# Fitting a minibinder to Mu-like prophage protein gp16

How does a small helical protein grip a surface that mixes flexible, charged side chains with aromatic rings and exposed loop backbone? Every polar group it covers gives up water and needs a partner in return, while every nonpolar patch calls for a matching shape. A 73-residue minibinder faces this problem on Mu-like prophage protein gp16 from Acetobacteraceae.

Target sequence: MTTTQDRRASPARGAIYAKLHIARKELALPDEAYRDILHRMTGHTSAKYATIPALEKVLAHFRTLGWKPKKGSLSSSDKPHVRLVYAIWKDMAPMLDSGGTREALRAYVQRQTVSAAHPQGVSAPEFLDGMQAQKVIEGLKRWKARLERGLK

Starting binder: MSKKRYNAIKESFKTLLKDFSDHEPDDIIYAGYYVAEYHAQTLNKSEQKELYAMLQEMVDEAVRENKARRAAQ

Folding the sequences together gives this model.
């Protein structure tokens, strides 16, 4: 299976894209120079088509050019409520008809967070604030408990 | 947050989302989230709320446009 079809969006790939964007801006690389580095090092002018190992080499090259990434500032694990949402969902996954896709989780999160202040809801766990996260987590725990008892 | 700082962050997000407009929707979401975390480290809690609200709006629009393009293919 080519892993590009319904690639599970990985924190690693998203984090690499963010680092590329930030490094390019901090190094003040013109678009042409950025694209040239990508092409030379990955074979592609867009990060979309490059492998993660190739992109890691690009980031290492940016470090040799003087880019100094701020330690810890790009870590997805620094938000405990986001980690907890994903952990509960993963634990529920074998009991769900869908098998626990990220799309289904996002749909649930969005439905649970519709309010006057957020008429369209929150579109992903990453964007939840603390109160929204508490509501989602409590709802997931109740849903998980129902699944464990064989209810819907 | 000052208008100058807000506009600078908004332009950073516009550039990011333009570069990743044809990527997988989840990758767009994760990339946007991580860039927001980078900016958040220098913001107070009130400014962070503004940041994440701006991010969600822009990322959601980009993801909707991405899905619409994929469906039209």
């Amino acid at each position: 299976m080519t892993t590009t079809q319904d690639r599970r969006a990985s924190p690693a790939r998203g984090a690499i894209y963010a680092k590329l964007h930030i490094a390019r801006k901090e190094l003040a690389l013109p678009d042409e120079a950025y694209r040239d580095i990508l092409h030379r090092m990955t074979g592609h002018t867009s990060a979309k088509y490059a492998t993660i190992p190739a992109l890691e080499k690009v980031l290492a090259h940016f470090r040799t050019l003087g880019w100094k990434p701020k330690k810890g500032s790009l870590s997805s694990s620094d938000k405990p409520h986001v980690r907890l949402v994903y952990a509960i969902w993963k634990d529920m996954a074998p009991m769900l008809d869908s098998g626990g896709t990220r799309e289904a989780l996002r749909a649930y999160v969005q439905r649970q967070t519709v309010s006057a202040a957020h008429p369209q809801g929150v579109s992903a766990p990453e964007f939840l604030d603390g109160m929204q996260a508490q509501k989602v987590i409590e709802g997931l725990k109740r849903w998980k408990a129902r699944l464990e008892r064989g209810l819907k | 947050m000052s208008k100058k700082r807000y506009n600078a962050i908004k332009e950073s997000f516009k550039t990011l989302l333009k570069d990743f407009s044809d990527h997988e929707p989840d990758d767009i979401i994760y990339a946007g989230y991580y860039v927001a975390e980078y900016h958040a480290q220098t913001l107070n809690k009130s400014e962070q709320k503004e940041l994440y609200a701006m991010l969600q709006e822009m990322v959601d629009e980009a993801v909707r446009e991405n899905k619409a393009r994929r469906a039209a293919q």

All structures and effects on binding here are computational predictions, not measurements. Each round mutates the best design so far, beginning with this binder.

## Round 1

What do D26Y and Y33H do to binding?

They are predicted to weaken it. Binder Asp26 forms a salt bridge with target Arg106, and Tyr33, also on helix 2, rests against target Ser76, Lys79 and Glu126. The variant cannot be placed reliably, so the lost charge is only a possible cause.

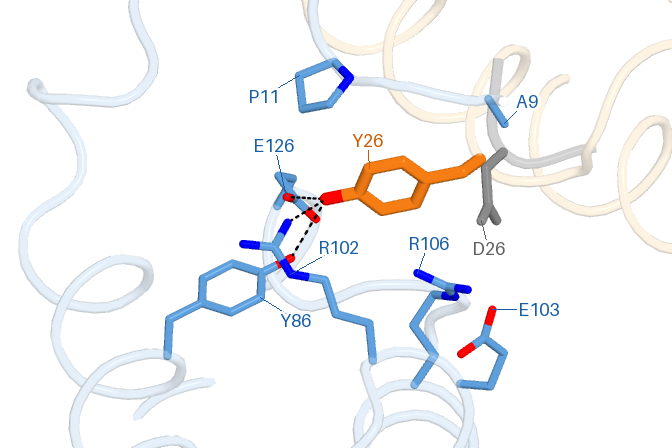
D26Y near target Ala9, Arg102 and Arg106, with the old side chain gray, the new one orange and target residues blue. Here and below, any dashes link polar atoms that lie close in one sampled model; the text counts only contacts that most of the models share.

## Round 2

How would binding shift if the binder took on D27F?

It is expected to weaken. On helix 2, Asp27 touches target Tyr17, and phenylalanine also reaches Ala9, Arg13 and Gly14. However, binder Ser12 loses its backbone hydrogen bond with target His21, suggesting that the ring disturbs the fit elsewhere.

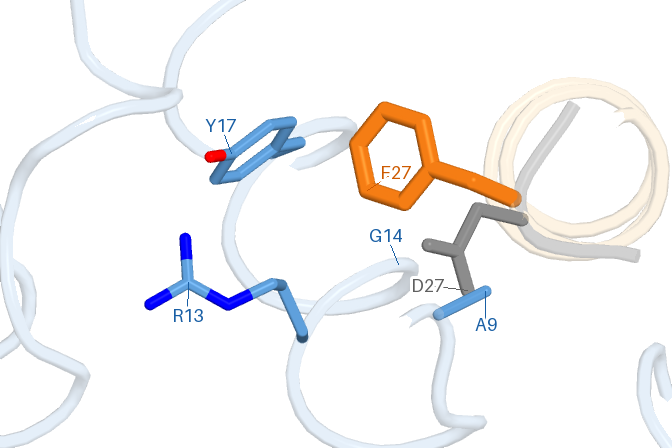
D27F beside target Ala9, Arg13, Gly14 and Tyr17, with the old binder overlaid on the new pose.

## Round 3

Are D22Y and V59F likely to hurt the interaction?

Yes, predicted binding weakens. Phe59 on helix 3 gains contact with target Phe127, but in the binder's loop, Tyr22 keeps only the backbone hydrogen bond to target Lys48 and loses the salt bridge. Either mutation could be responsible.

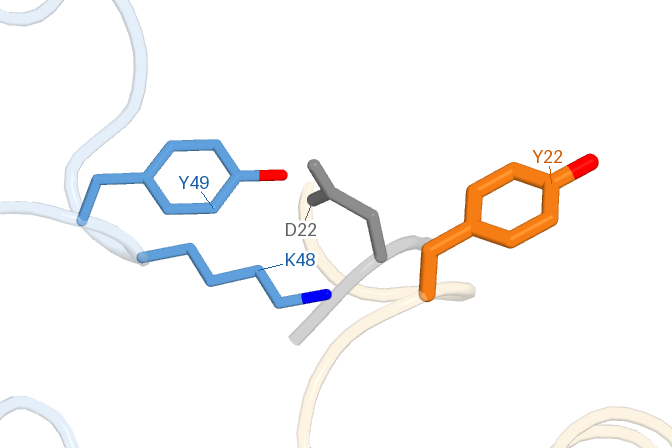
D22Y beside target Lys48 and Tyr49.

## Round 4

What does Q56M do to binding?

It weakens the modelled interaction. Gln56 on helix 3 lies against target Phe127. Methionine often suits an aromatic neighbour, yet this variant has no dependable placement, leaving the result unexplained.

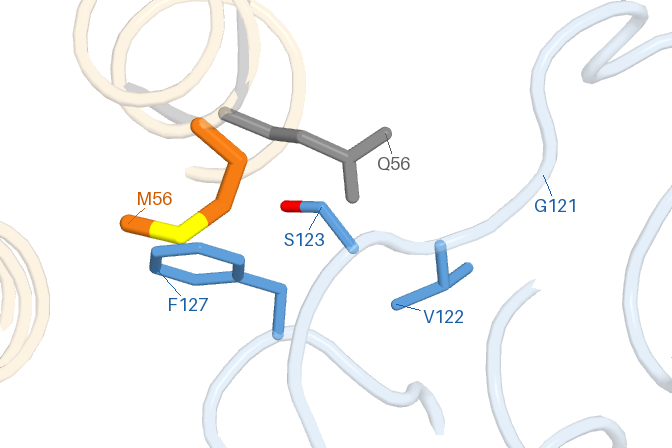
Q56M overlaid on the earlier pose, near target Gly121, Ser123 and Phe127.

## Round 5

How would binding shift with E24R and Q56H?

Predicted strength holds steady, although the binder moves. Its loop residue 24 goes from grazing target Arg7 to meeting Arg8 and Ala9, while residue 56 leaves target Phe127 for Gln134, Ile137, Glu138 and Lys141. These contacts may offset binder Asp26's lost salt bridge. Neither mutation is kept.

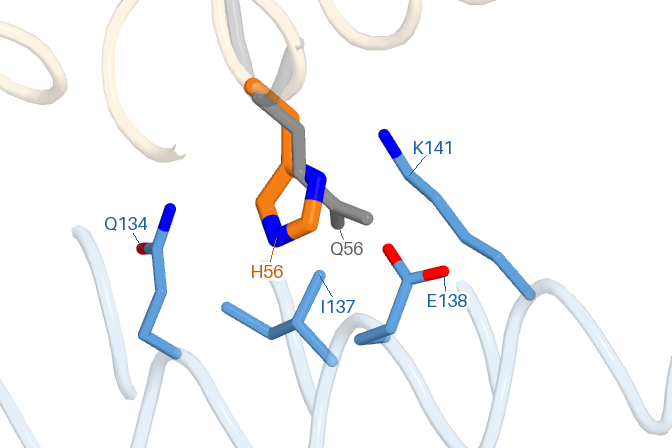
Q56H near target Gln134, Ile137, Glu138 and Lys141, with the old binder overlaid on the new pose.

## Round 6

Are L16K and Y30V likely to hurt binding?

Yes, the predicted loss is large, and no reliable pose emerges. Leu16 on helix 1 normally covers target His21, while Tyr30 on helix 2 hydrogen-bonds to target Tyr86 and Arg102. Lysine adds charge at a packing site and valine lacks a hydroxyl, so both are plausible causes.

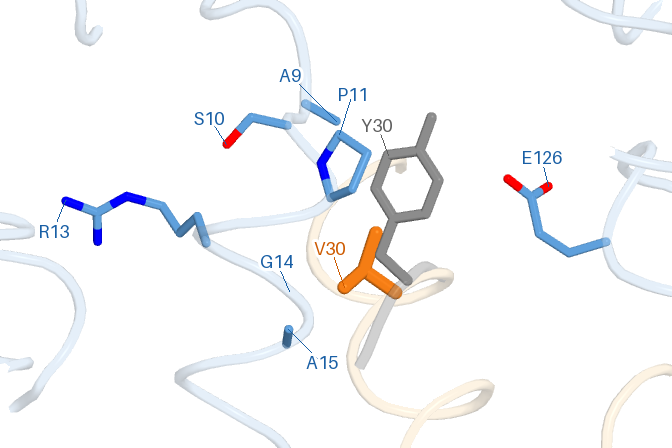
Y30V overlaid on the earlier pose, near target Ser10, Pro11 and Glu126.

## Round 7

What does Y33G do to binding?

It strengthens predicted binding and is carried forward. The tyrosine lay against target Ser76, Lys79 and Glu126, whereas glycine only brushes Glu126 and Phe127. Binder Tyr34 now trades target Gly14 for Ala18, Lys19 and Ile22, so removing bulk may let helix 2 settle more favorably.

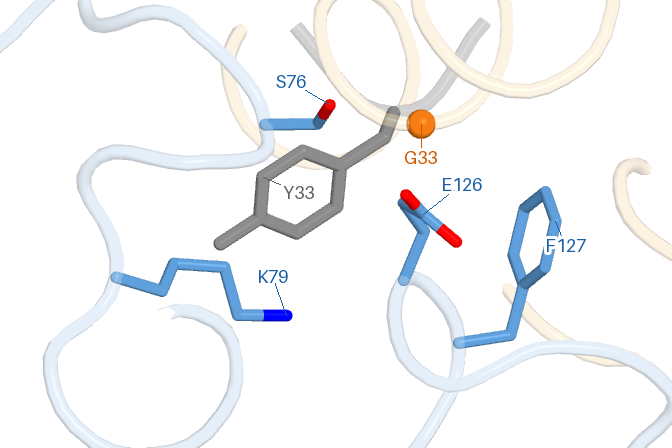
Y33G near target Ser76, Lys79, Glu126 and Phe127.

## Round 8

How would binding shift if the binder took on D26A?

It is expected to weaken sharply. Asp26 touches target Arg102 and pairs with Arg106, and with alanine the binder has no trustworthy placement. This lone mutation suggests that the carboxylate is an anchor.

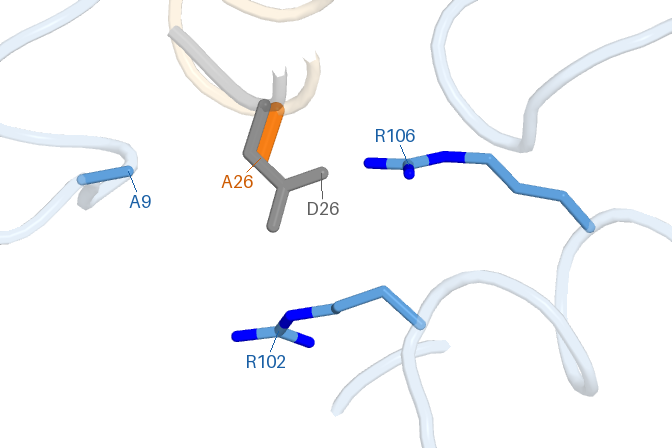
D26A overlaid on the earlier pose, near target Ala9, Arg102 and Arg106.

## Round 9

Would F20Y and I29M be likely to hurt the interaction?

Yes, computed binding is much weaker. Residue 20 on helix 1 stays against target Tyr17 and adds a hydrogen bond to its backbone, while residue 29 on helix 2 stays against target Arg106. Binder Gln56 loses a hydrogen bond to target Ser123, but the contacts hardly explain so large a drop.

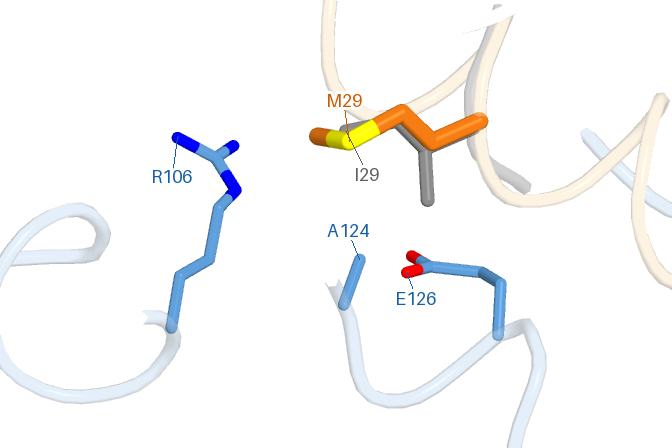
I29M near target Arg106, Ala124 and Glu126.

## Round 10

What do D22N and A31E do to binding?

They are predicted to weaken it greatly. Asn22 retains the backbone hydrogen bond to target Lys48 but loses the salt bridge. On helix 2, Ala31 fits against target Gly14, and glutamate also reaches Tyr17, perhaps forcing charge into a tight space. The two effects cannot be separated.

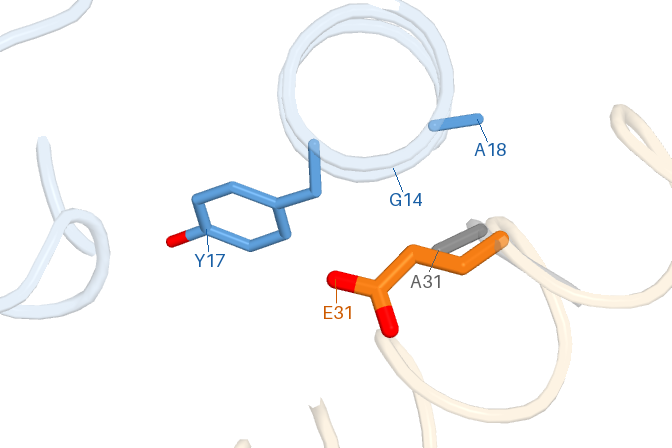
A31E against target Gly14, Tyr17 and Ala18.

## Round 11

How would binding shift with D26V and E37V?

It is expected to fall steeply, with no convincing bound arrangement. Valines replace the helix 2 acids facing target Arg106 and Lys79. Given D26A, losing binder Asp26 could be enough to explain this.

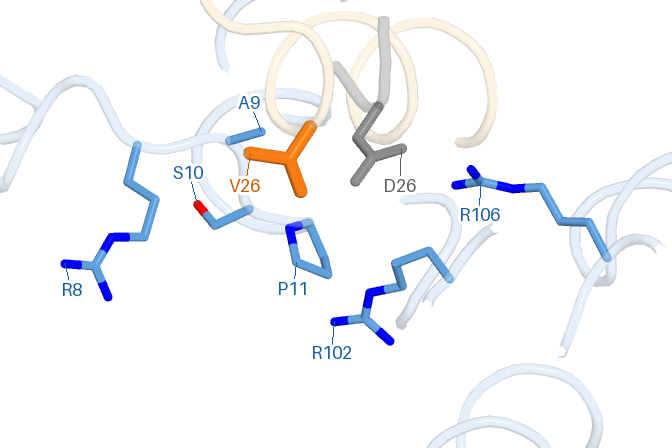
D26V overlaid on the earlier pose, near target Ala9, Arg102 and Arg106.

## Round 12

Are V35L and L55A likely to hurt binding?

No, they are predicted to help, and both are kept. On helix 2, Val35 touches target Ala18 and Ile22, whereas the longer leucine meets His21 and Ile22. On helix 3, Ala55 rests on target Phe127, which Leu55 only grazed. A better nonpolar fit at either site could account for the gain.

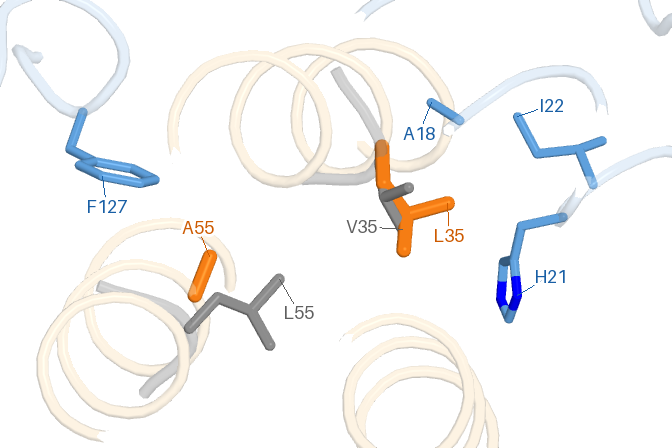
V35L and L55A with target Ala18, His21, Ile22 and Phe127.

## Round 13

What do F20L and Q41K do to binding?

They strengthen modelled binding and join the best design so far. Leu20 preserves the contact with target Tyr17. Gln41 on helix 2 scarcely reaches the target's loop, but lysine hydrogen-bonds to its backbone at Gly72 and Ser73. An amine suits exposed carbonyls, though Leu20 may share the credit.

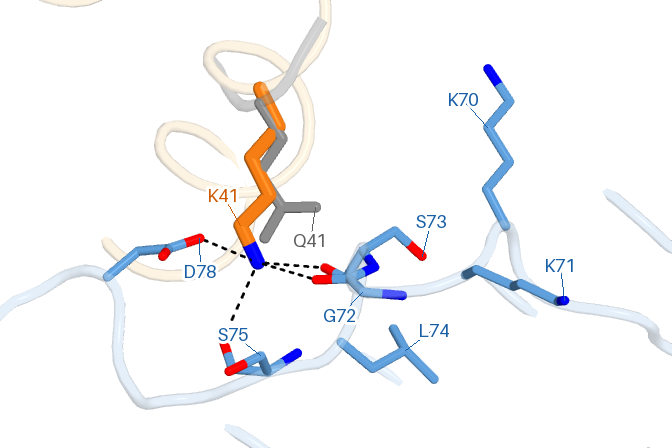
Q41K beside the target loop containing Gly72, Ser73 and Leu74.

## Round 14

How would binding shift if the binder took on D26E and V59L?

It is predicted to weaken. Leu59 touches target Phe127 as valine did. Binder Glu26 loses the salt bridge to target Arg106 while staying near the like-charged Glu103. Side-chain length may therefore matter alongside charge, although V59L could contribute.

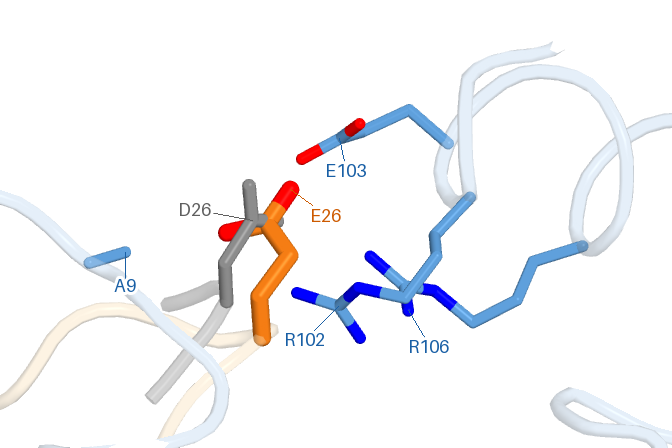
D26E near target Arg102, Glu103 and Arg106.

## Round 15

Are L16V and Y52F likely to hurt the interaction?

Yes, computed binding weakens. Val16 still meets target His21, and Phe52 on helix 3 keeps target Phe127 while adding Lys79. The cost may lie elsewhere: binder Asp19 loses its salt bridge to target Arg35, and binder Ser12 and Tyr34 lose hydrogen bonds with target His21 and Leu74, respectively.

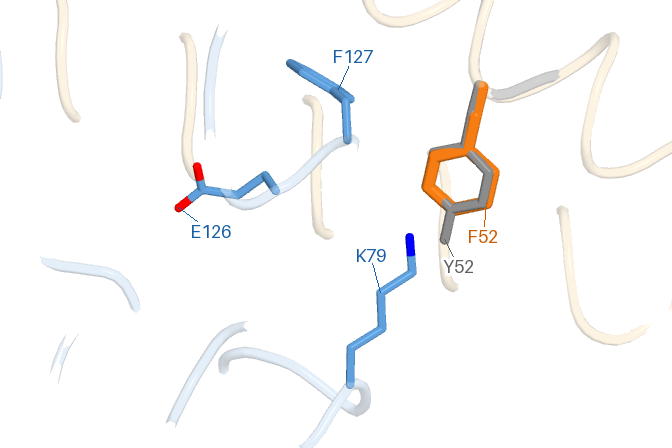
Y52F near target Lys79, Glu126 and Phe127.

## Round 16

What does Y38R do to binding?

Nothing notable is predicted, and tyrosine stays. On helix 2, Tyr38 touches target Ile22, Ser73 and Leu74 and hydrogen-bonds to target Glu26. Arginine lies along target Ile22 and Lys70, so its long chain may substitute for the ring. Binder Lys41 loses its hydrogen bonds to the target loop without an evident net cost.

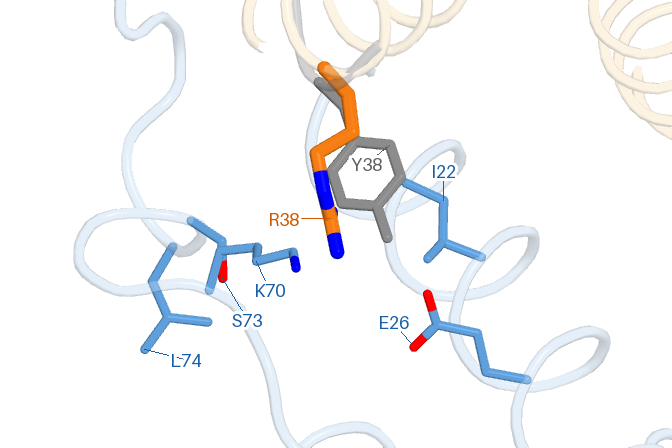
Y38R among target Ile22, Glu26, Lys70 and Leu74.

## Round 17

How would binding shift with D22L and E37K?

It is expected to stay about the same, so neither is kept. Leu22 preserves the backbone hydrogen bond to target Lys48, and Asp22's salt bridge is already absent in the best design so far. Lys37 still touches target Asp78 and removes a like-charge pairing, but the variant shows no overall benefit.

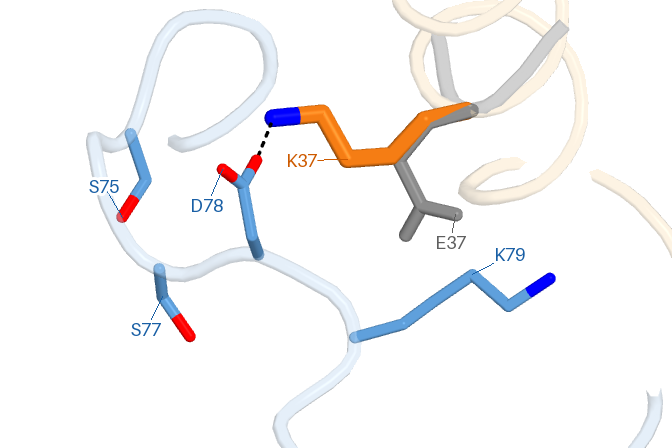
E37K near target Ser75, Asp78 and Lys79.

## Round 18

Would K41V and Q56R be likely to hurt binding?

Yes, predicted binding weakens. Val41 touches target Ser73 but cannot supply lysine's hydrogen bonds. Arg56 stays against target Val122 and Phe127 but loses glutamine's hydrogen bond to the Gly121 backbone. Either loss may matter.

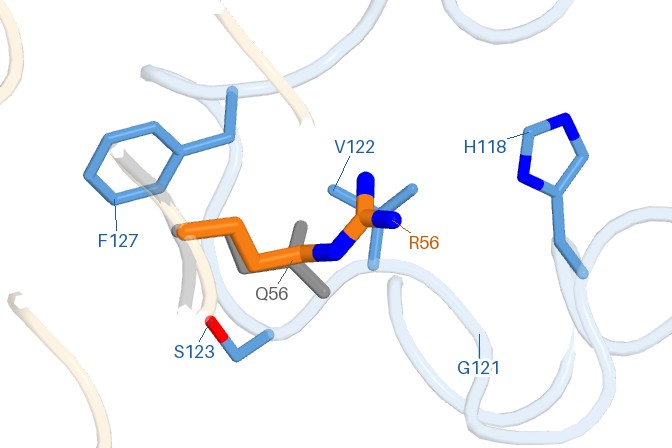
Q56R near target Gly121, Val122, Ser123 and Phe127.

## What this target wants

The best design overall comes from round 13 and carries F20L, Y33G, V35L, Q41K and L55A. It is predicted to bind far better than the start, with a confidently modelled interface.

Final binder: MSKKRYNAIKESFKTLLKDLSDHEPDDIIYAGGYLAEYHAKTLNKSEQKELYAMAQEMVDEAVRENKARRAAQ

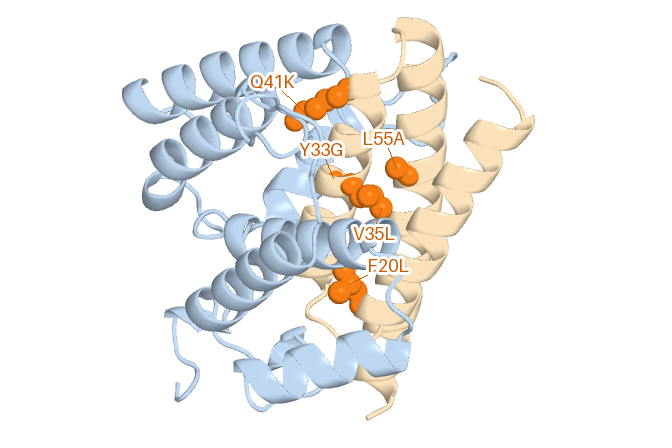
The final complex, with the target pale blue, the binder pale orange and side chains that differ from the start as orange spheres.

The predictions favor an interface centred on binder helix 2, most clearly with aspartate at 26 facing target Arg106 and glycine in place of tyrosine at 33. Paired mutations give less direct support for binder Tyr30 reaching target Arg102, a small Ala31 against target Gly14, a nonpolar Leu35 over target His21 and Ile22, and Lys41 bonding to the target's loop backbone. Binder position 38 accepts tyrosine or arginine.

On either side, the favored design sets leucines 16 and 20 against target His21 and Tyr17, pairs Asp19 with target Arg24 and Arg35, and surrounds target Phe127 with binder Tyr52, Gln56 and Val59.

The predictions argue against replacing binder Asp26, or placing phenylalanine at 27 or methionine at 56, and they suggest caution with charge at 16 or 31 and extra bulk at 59. Added contact alone is a poor guide here, because a larger side chain can touch more of the target and still lower predicted binding.